User: The surface this nanobody covers on its target, an ABM domain-containing protein from Alteromonadales, takes in a helix, a strand and nearby loops.

Target: MITVLFRWDIKPQYEQAFKEGWSEIIHRNIEKYGALGSRLHKTHDNQWISYSQWSSEQHYKNAQNCQDKHEQARIKMVTAIQKSYEPIIMVPMLDHLLASETSIPQLLP

Starting nanobody: QVQLVESGGALVQPGGSLRLSCAASGFISSIKFMRWYRQAPGKEREWVAGMLRDSGSTSYEDSVKGRFTISRDDARNTVYLQMNSLKPEDTAVYYCNVFLTDEYWGQGTQVTVSS

What does that surface offer?

Advisor: The target's helix carries charged E71 and R74, then nonpolar I75 and V78. I81 leads into a strand of Q82, K83 and S84, while loops supply K11, Y14 and K69. Numbering is sequential along each chain, with no antibody scheme, and all edits are in the nanobody. The structures and binding effects are computed, not measured, and may be mistaken.

User: The first mutant has S to T at position 59 and E to M at position 103. S59 rests on the target's I75, while E103 forms a salt bridge with K11 and touches Q82. Is affinity enhanced over the start?

Advisor: No, it is predicted to be diminished, and the mutant cannot be placed reliably. Methionine cannot pair with K11's charge, a plausible cost, though either edit could be responsible.

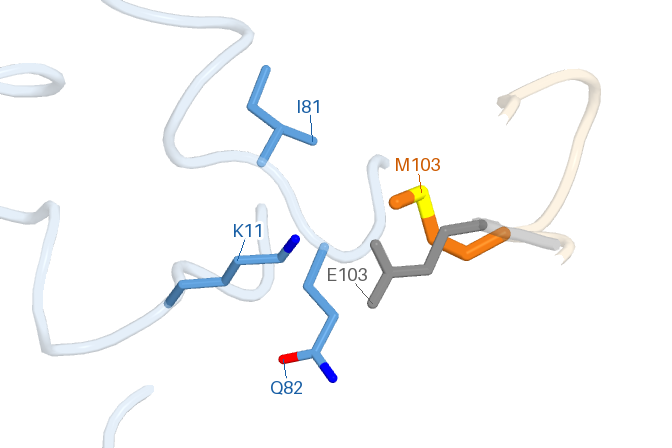
E to M at position 103, overlaid on the earlier pose near K11, I81 and Q82, with the old side chain gray, the new one orange and target residues blue. In every panel, a dashed line is a polar contact in that particular model; the text counts only contacts that most of the models share.

User: F33, in CDR1, lies against the target's V78 and I81. Is F to I at position 33 affinity-enhancing, affinity-reducing or neutral?

Advisor: Affinity-reducing, by prediction, with an uncertain pose. Isoleucine is also nonpolar, so the shape of the flat ring probably matters.

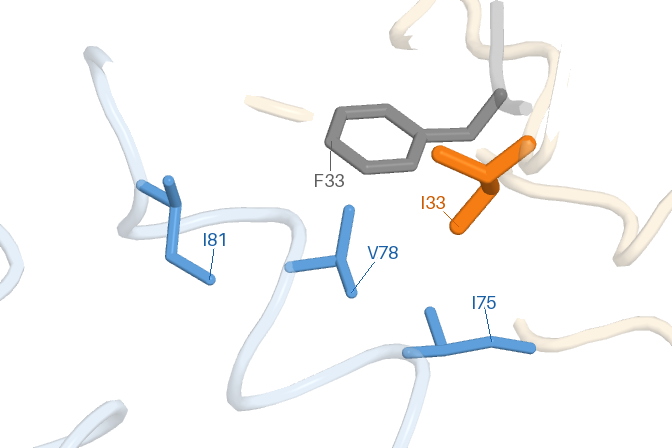
F to I at position 33, beside the target's I75, V78 and I81.

User: With F to W at position 33 and E to Q at position 103, changing the residues that meet V78 and K11, would the complex be more or less stable?

Advisor: Less stable in the model, and no clear pose emerges. Tryptophan may be too bulky, and glutamine lacks the charge for a salt bridge, but the effects cannot be separated.

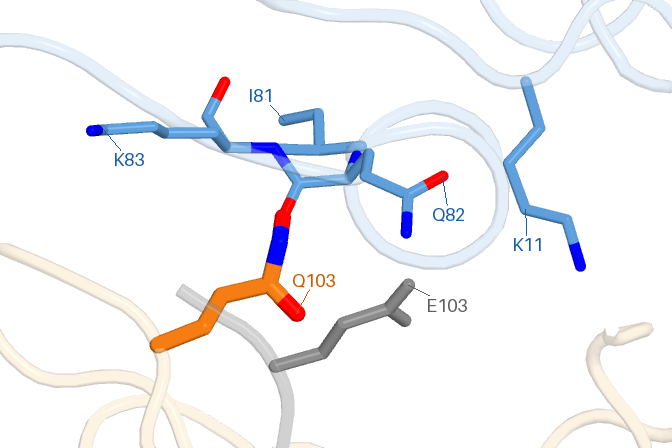
E to Q at position 103, with the target's K11, I81, Q82 and K83.

User: Next come S to N at position 55, T to V at position 101 and E to D at position 103. S55 hydrogen-bonds to the target's E71, T101 pairs backbones with S84, and E103 reaches K11. What's that likely to do to binding?

Advisor: Likely diminish it, the prediction says, leaving the placement unsure. Aspartate keeps the charge but may be too short for K11, although the other edits could matter as much.

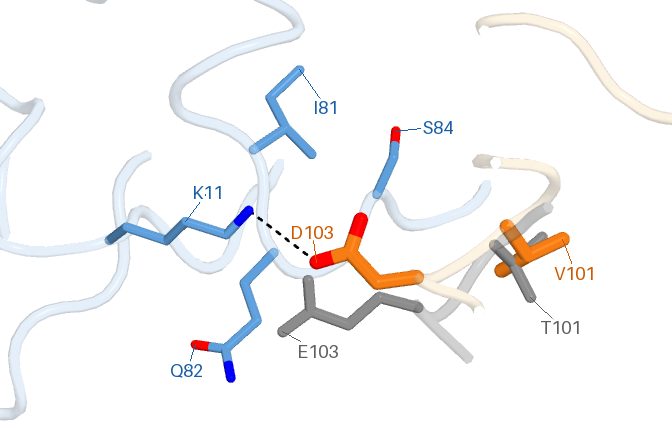
T to V at position 101 and E to D at position 103, near the target's K11, Q82 and S84.

User: Good or bad for binding: S to G at position 55, S to R at position 57 and F to L at position 99? S55 bonds to the target's E71, S57 grazes E71 and I75, and F99 covers I81, K83 and S84.

Advisor: Bad, as predicted, with no dependable pose. Removing a hydroxyl, adding a long charged side chain or shrinking the cover over the strand could each contribute.

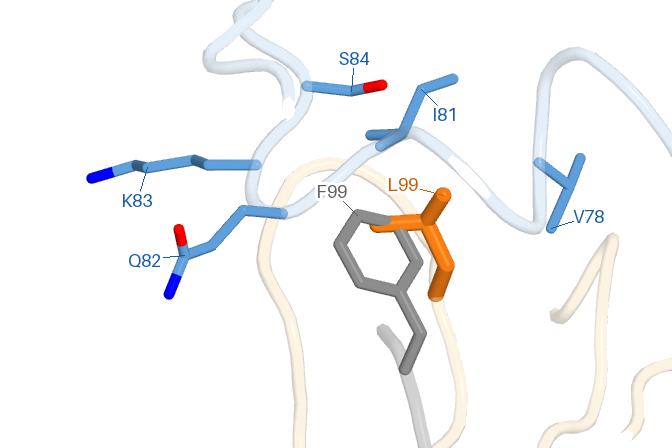
F to L at position 99, by the target's V78 and I81 through S84.

User: What happens with S to A at position 57, T to G at position 101 and D to N at position 102? S57 skims the target's helix, T101 bonds to S84's backbone, and D102 makes a salt bridge with K83.

Advisor: Predicted binding improves, and this becomes the current lead. A57, L52 and S55 now sit against the target's E71, and the binder's D54 is no longer near that like charge. G101 keeps the backbone bond, which needs no side chain, while N102 only brushes Q82 and K83. A better fit at the helix may outweigh the lost salt bridge, but no single edit can be credited.

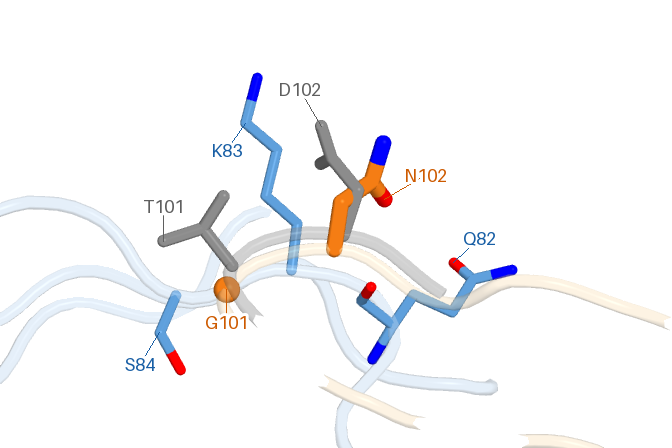
T to G at position 101 and D to N at position 102, along the target's Q82, K83 and S84.

User: In the current lead, F33 touches the target's V78. Does Y give enhanced affinity if we change F to Y at position 33?

Advisor: No, predicted affinity is diminished, and the pose is unresolved. The only addition is a hydroxyl, which may fit poorly on this nonpolar patch.

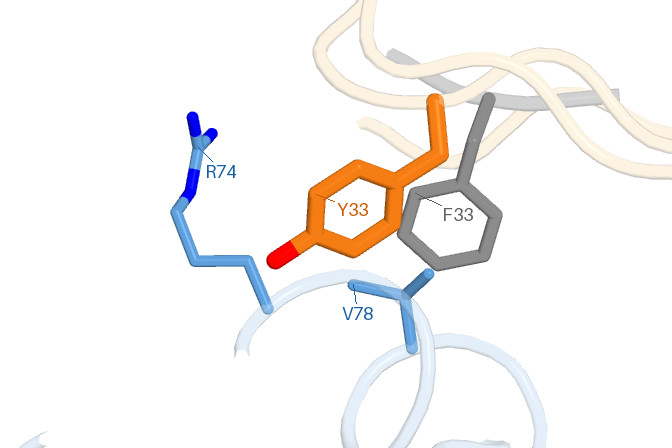
F to Y at position 33, near the target's R74 and V78.

User: How would you classify R to K at position 35 with S to I at position 55? R35 hydrogen-bonds to the backbone of the target's V78 and I81, close to positive K11, and S55 touches E71.

Advisor: Strongly affinity-reducing in the prediction, without a trustworthy pose. Lysine may not reproduce the bonds of arginine's forked tip, and isoleucine may suit charged E71 poorly.

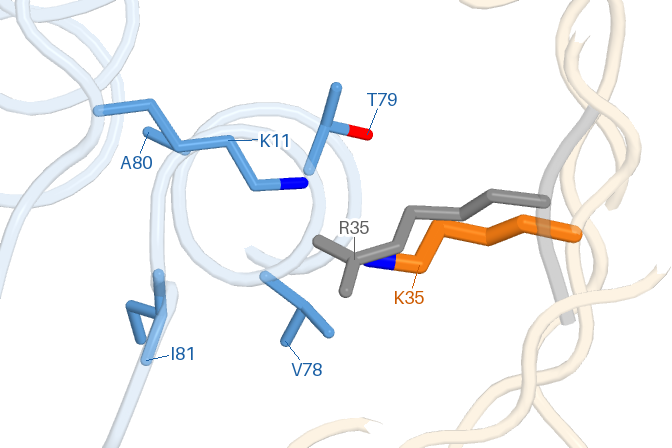
R to K at position 35, with the target's K11 and V78 through I81.

User: Take T to I at position 58, F to M at position 99 and E to R at position 103. T58 grazes the target's Q72 and I75, F99 spans I81 through S84, and E103 pairs with K11. More or less stable?

Advisor: Much less stable, as modelled, and the placement is doubtful. Arginine would put a positive charge by K11, which seems costly, though losing the F99 ring could also contribute.

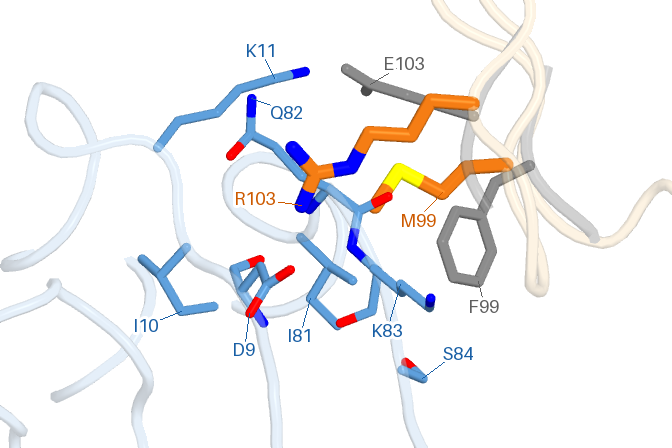
E to R at position 103 and F to M at position 99, overlaid on the earlier pose near the target's K11 and I81 through S84.

User: R35 bonds to the target's backbone but sits near K11's like charge. What's R to M at position 35 likely to do alone?

Advisor: Likely diminish binding, according to the model. M35 only skims V78 and T79. The binder's T58 gains a backbone bond to Q72 and F99 reaches V78, but L52 leaves V78 and F99 leaves K83. Arginine's hydrogen bonds appear to be worth more than relief from the repulsion.

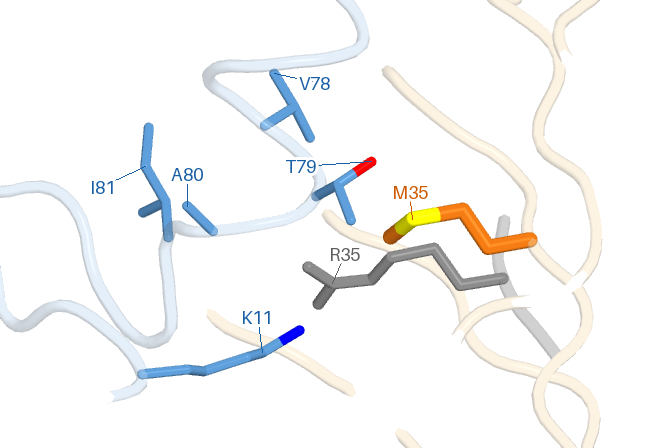
R to M at position 35, facing the target's K11 and V78 through I81.

User: Good or bad: F to N at position 99, G to A at position 101 and E to Y at position 103? The old residues cover the target's strand, bond to S84 and pair with K11, respectively.

Advisor: Very bad for predicted binding, with no convincing pose. Both the broad nonpolar ring and the negative charge disappear, so several causes are plausible.

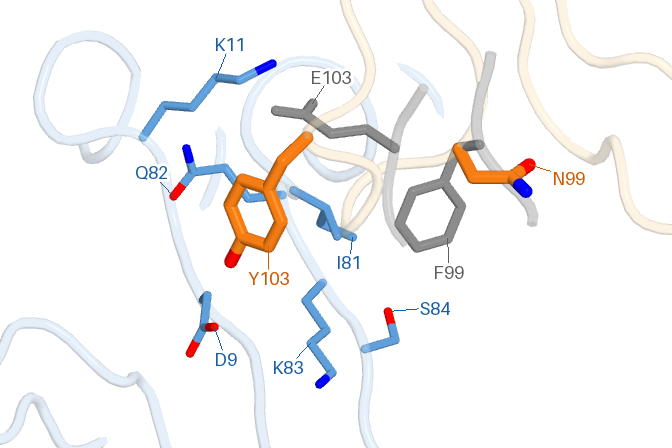
E to Y at position 103 and F to N at position 99, overlaid on the earlier pose near the target's K11 and I81 through S84.

User: What if we go with L to F at position 52 and T to V at position 58? L52 nestles among the target's E71, R74, I75 and V78, while T58 brushes Q72 and I75.

Advisor: Computed binding gets much weaker, and the pose is uncertain. A rigid ring may not fit where leucine does, though the edit at 58 is not excluded.

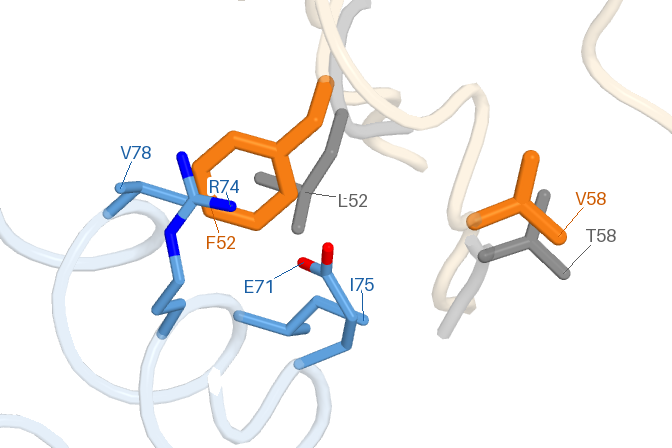
L to F at position 52 and T to V at position 58, by the target's E71, R74, I75 and V78.

User: S59 rests on the target's I75. Does S to D at position 59 enhance affinity over the current lead?

Advisor: Yes, predicted affinity is enhanced, making this the current lead. D59 still touches I75, and the binder's N102 now lies against K83. These contacts do not explain why aspartate helps.

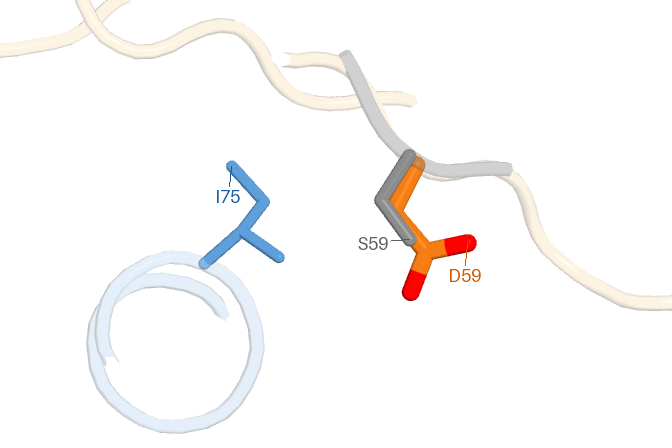
S to D at position 59, beside the target's I75.

User: Classify F to Y at position 33 with L to S at position 52. F33 now meets the target's V78 and I81, and L52 lies along the helix.

Advisor: Strongly affinity-reducing, by prediction. Y33 touches I75 and V78, and S52 hydrogen-bonds to E71. Other hydrogen bonds appear, but the binder's D54 loses its salt bridge with R74 and F99 leaves K83. The polar gains probably cannot replace leucine's nonpolar contact, though tyrosine may share the blame.

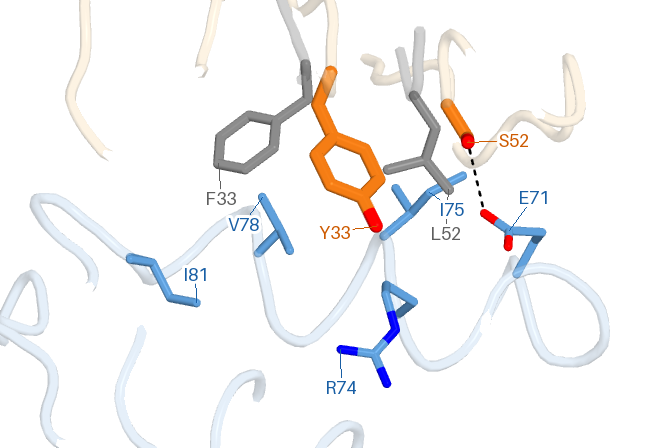
L to S at position 52 and F to Y at position 33, near the target's E71, R74, I75, V78 and I81.

User: Would F to Y at position 33 with F to L at position 99 make the complex more or less stable? Both old rings touch the target's I81, with F33 also on V78 and F99 along the strand.

Advisor: Far less stable in the prediction. Y33 keeps V78 and hydrogen-bonds to T79, L99 retains only I81, and L52 comes off V78. Leucine seems too small to cover the strand, but its effect is not isolated.

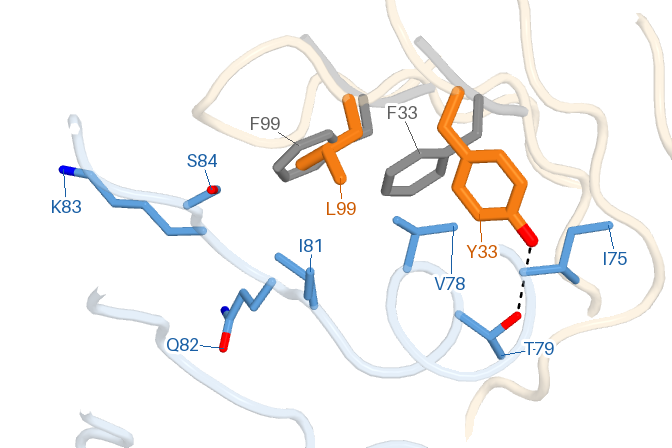
F to L at position 99 and F to Y at position 33, with the target's V78, T79 and I81 through S84.

User: What's the likely effect of F to Y at position 33, T to L at position 58 and D to S at position 59? F33 contacts the target's V78 and I81, T58 grazes I75, and D59 rests on it.

Advisor: A large drop in predicted binding. Y33 keeps V78 but loses I81, L58 skims Q72, and S59 stays on I75. Tyrosine and the return to serine are both suspects, given their separate results.

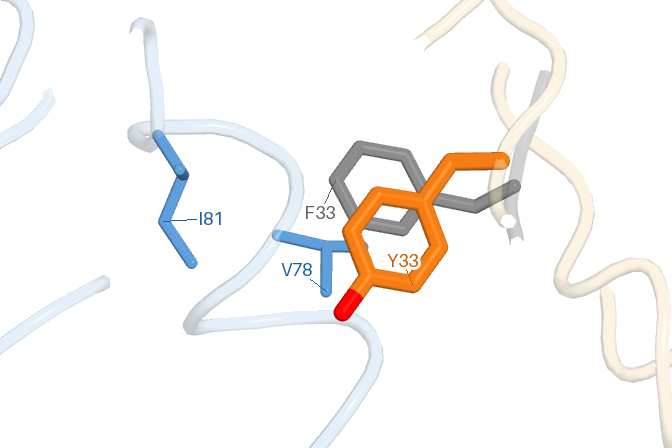
F to Y at position 33, next to the target's V78 and I81.

User: Good or bad: S to R at position 30 and S to T at position 55? S30 has no lasting target contact, and S55 touches E71.

Advisor: Good, the model predicts, and this is now the current lead. T55 hydrogen-bonds to the target's E71 and lies against both it and K69, while N102 eases off K83. Threonine's hydroxyl and extra methyl may suit this spot. R30 makes no steady contact, but an indirect contribution remains possible.

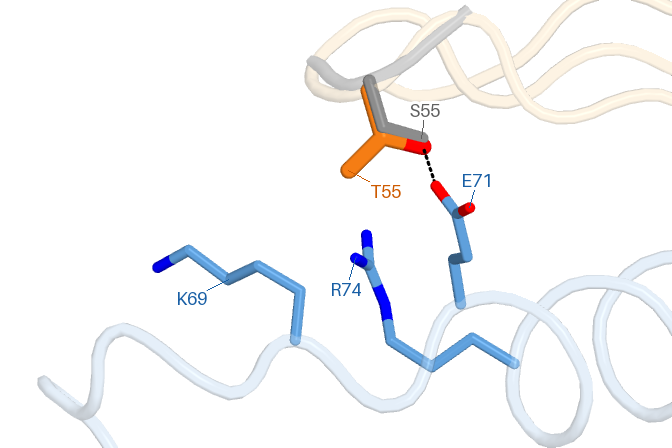
S to T at position 55, with the target's K69, E71 and R74.

User: F33 touches the target's V78 in this lead. What happens with F to Y at position 33 alone?

Advisor: Predicted binding gets much weaker. Y33 stays on V78 and hydrogen-bonds to T79, but L52 loses V78 and F99 loses Q82. The hydroxyl may disturb the neighbouring fit more than its bond repays.

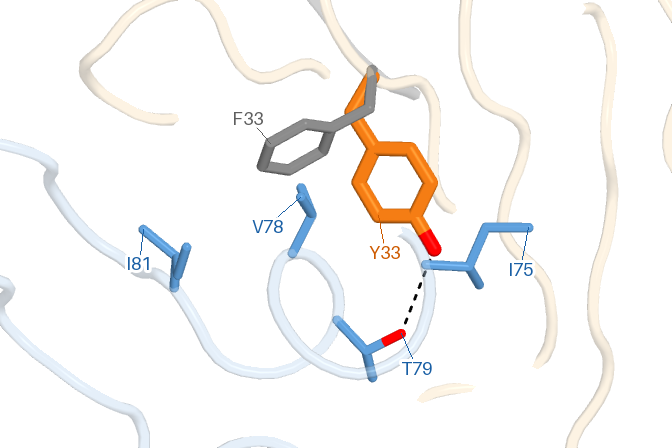
F to Y at position 33, among the target's I75, V78, T79 and I81.

User: Which design is best overall?

Advisor: The one carrying R30, T55, A57, D59, G101 and N102. Its predicted binding is far better than the start's, with moderate confidence in the interface.

Final nanobody: QVQLVESGGALVQPGGSLRLSCAASGFISRIKFMRWYRQAPGKEREWVAGMLRDTGATDYEDSVKGRFTISRDDARNTVYLQMNSLKPEDTAVYYCNVFLGNEYWGQGTQVTVSS

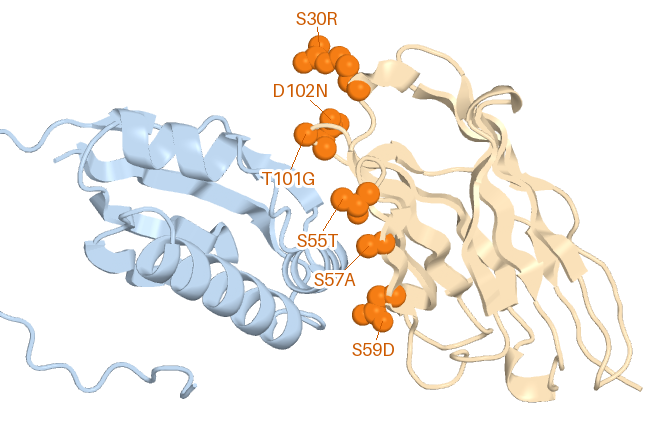
The whole final complex, with the target pale blue, the binder pale orange and side chains that differ from the start as orange spheres.

User: What does this target want from a binder?

Advisor: The predictions favor closely fitted nonpolar side chains: F33 on the target's V78, L52 along the helix and F99 across I81 through S84. Around these, they favor R35 bonding to the target's backbone, E103 pairing with K11, D54 pairing with R74, and a backbone bond from position 101 to S84. Framework Y37 and W47, never varied, rest against K11 and against Y14 and T79, respectively. Near E71, small T55 and A57 belong to improved combinations, and aspartate is preferred to serine at 59.

The clearest things to avoid are tyrosine or isoleucine at 33 and methionine at 35. Every mutant replacing L52, F99 or E103 also fares worse, though always alongside other edits. The predictions favor keeping this nonpolar core intact over trading it for extra hydrogen bonds.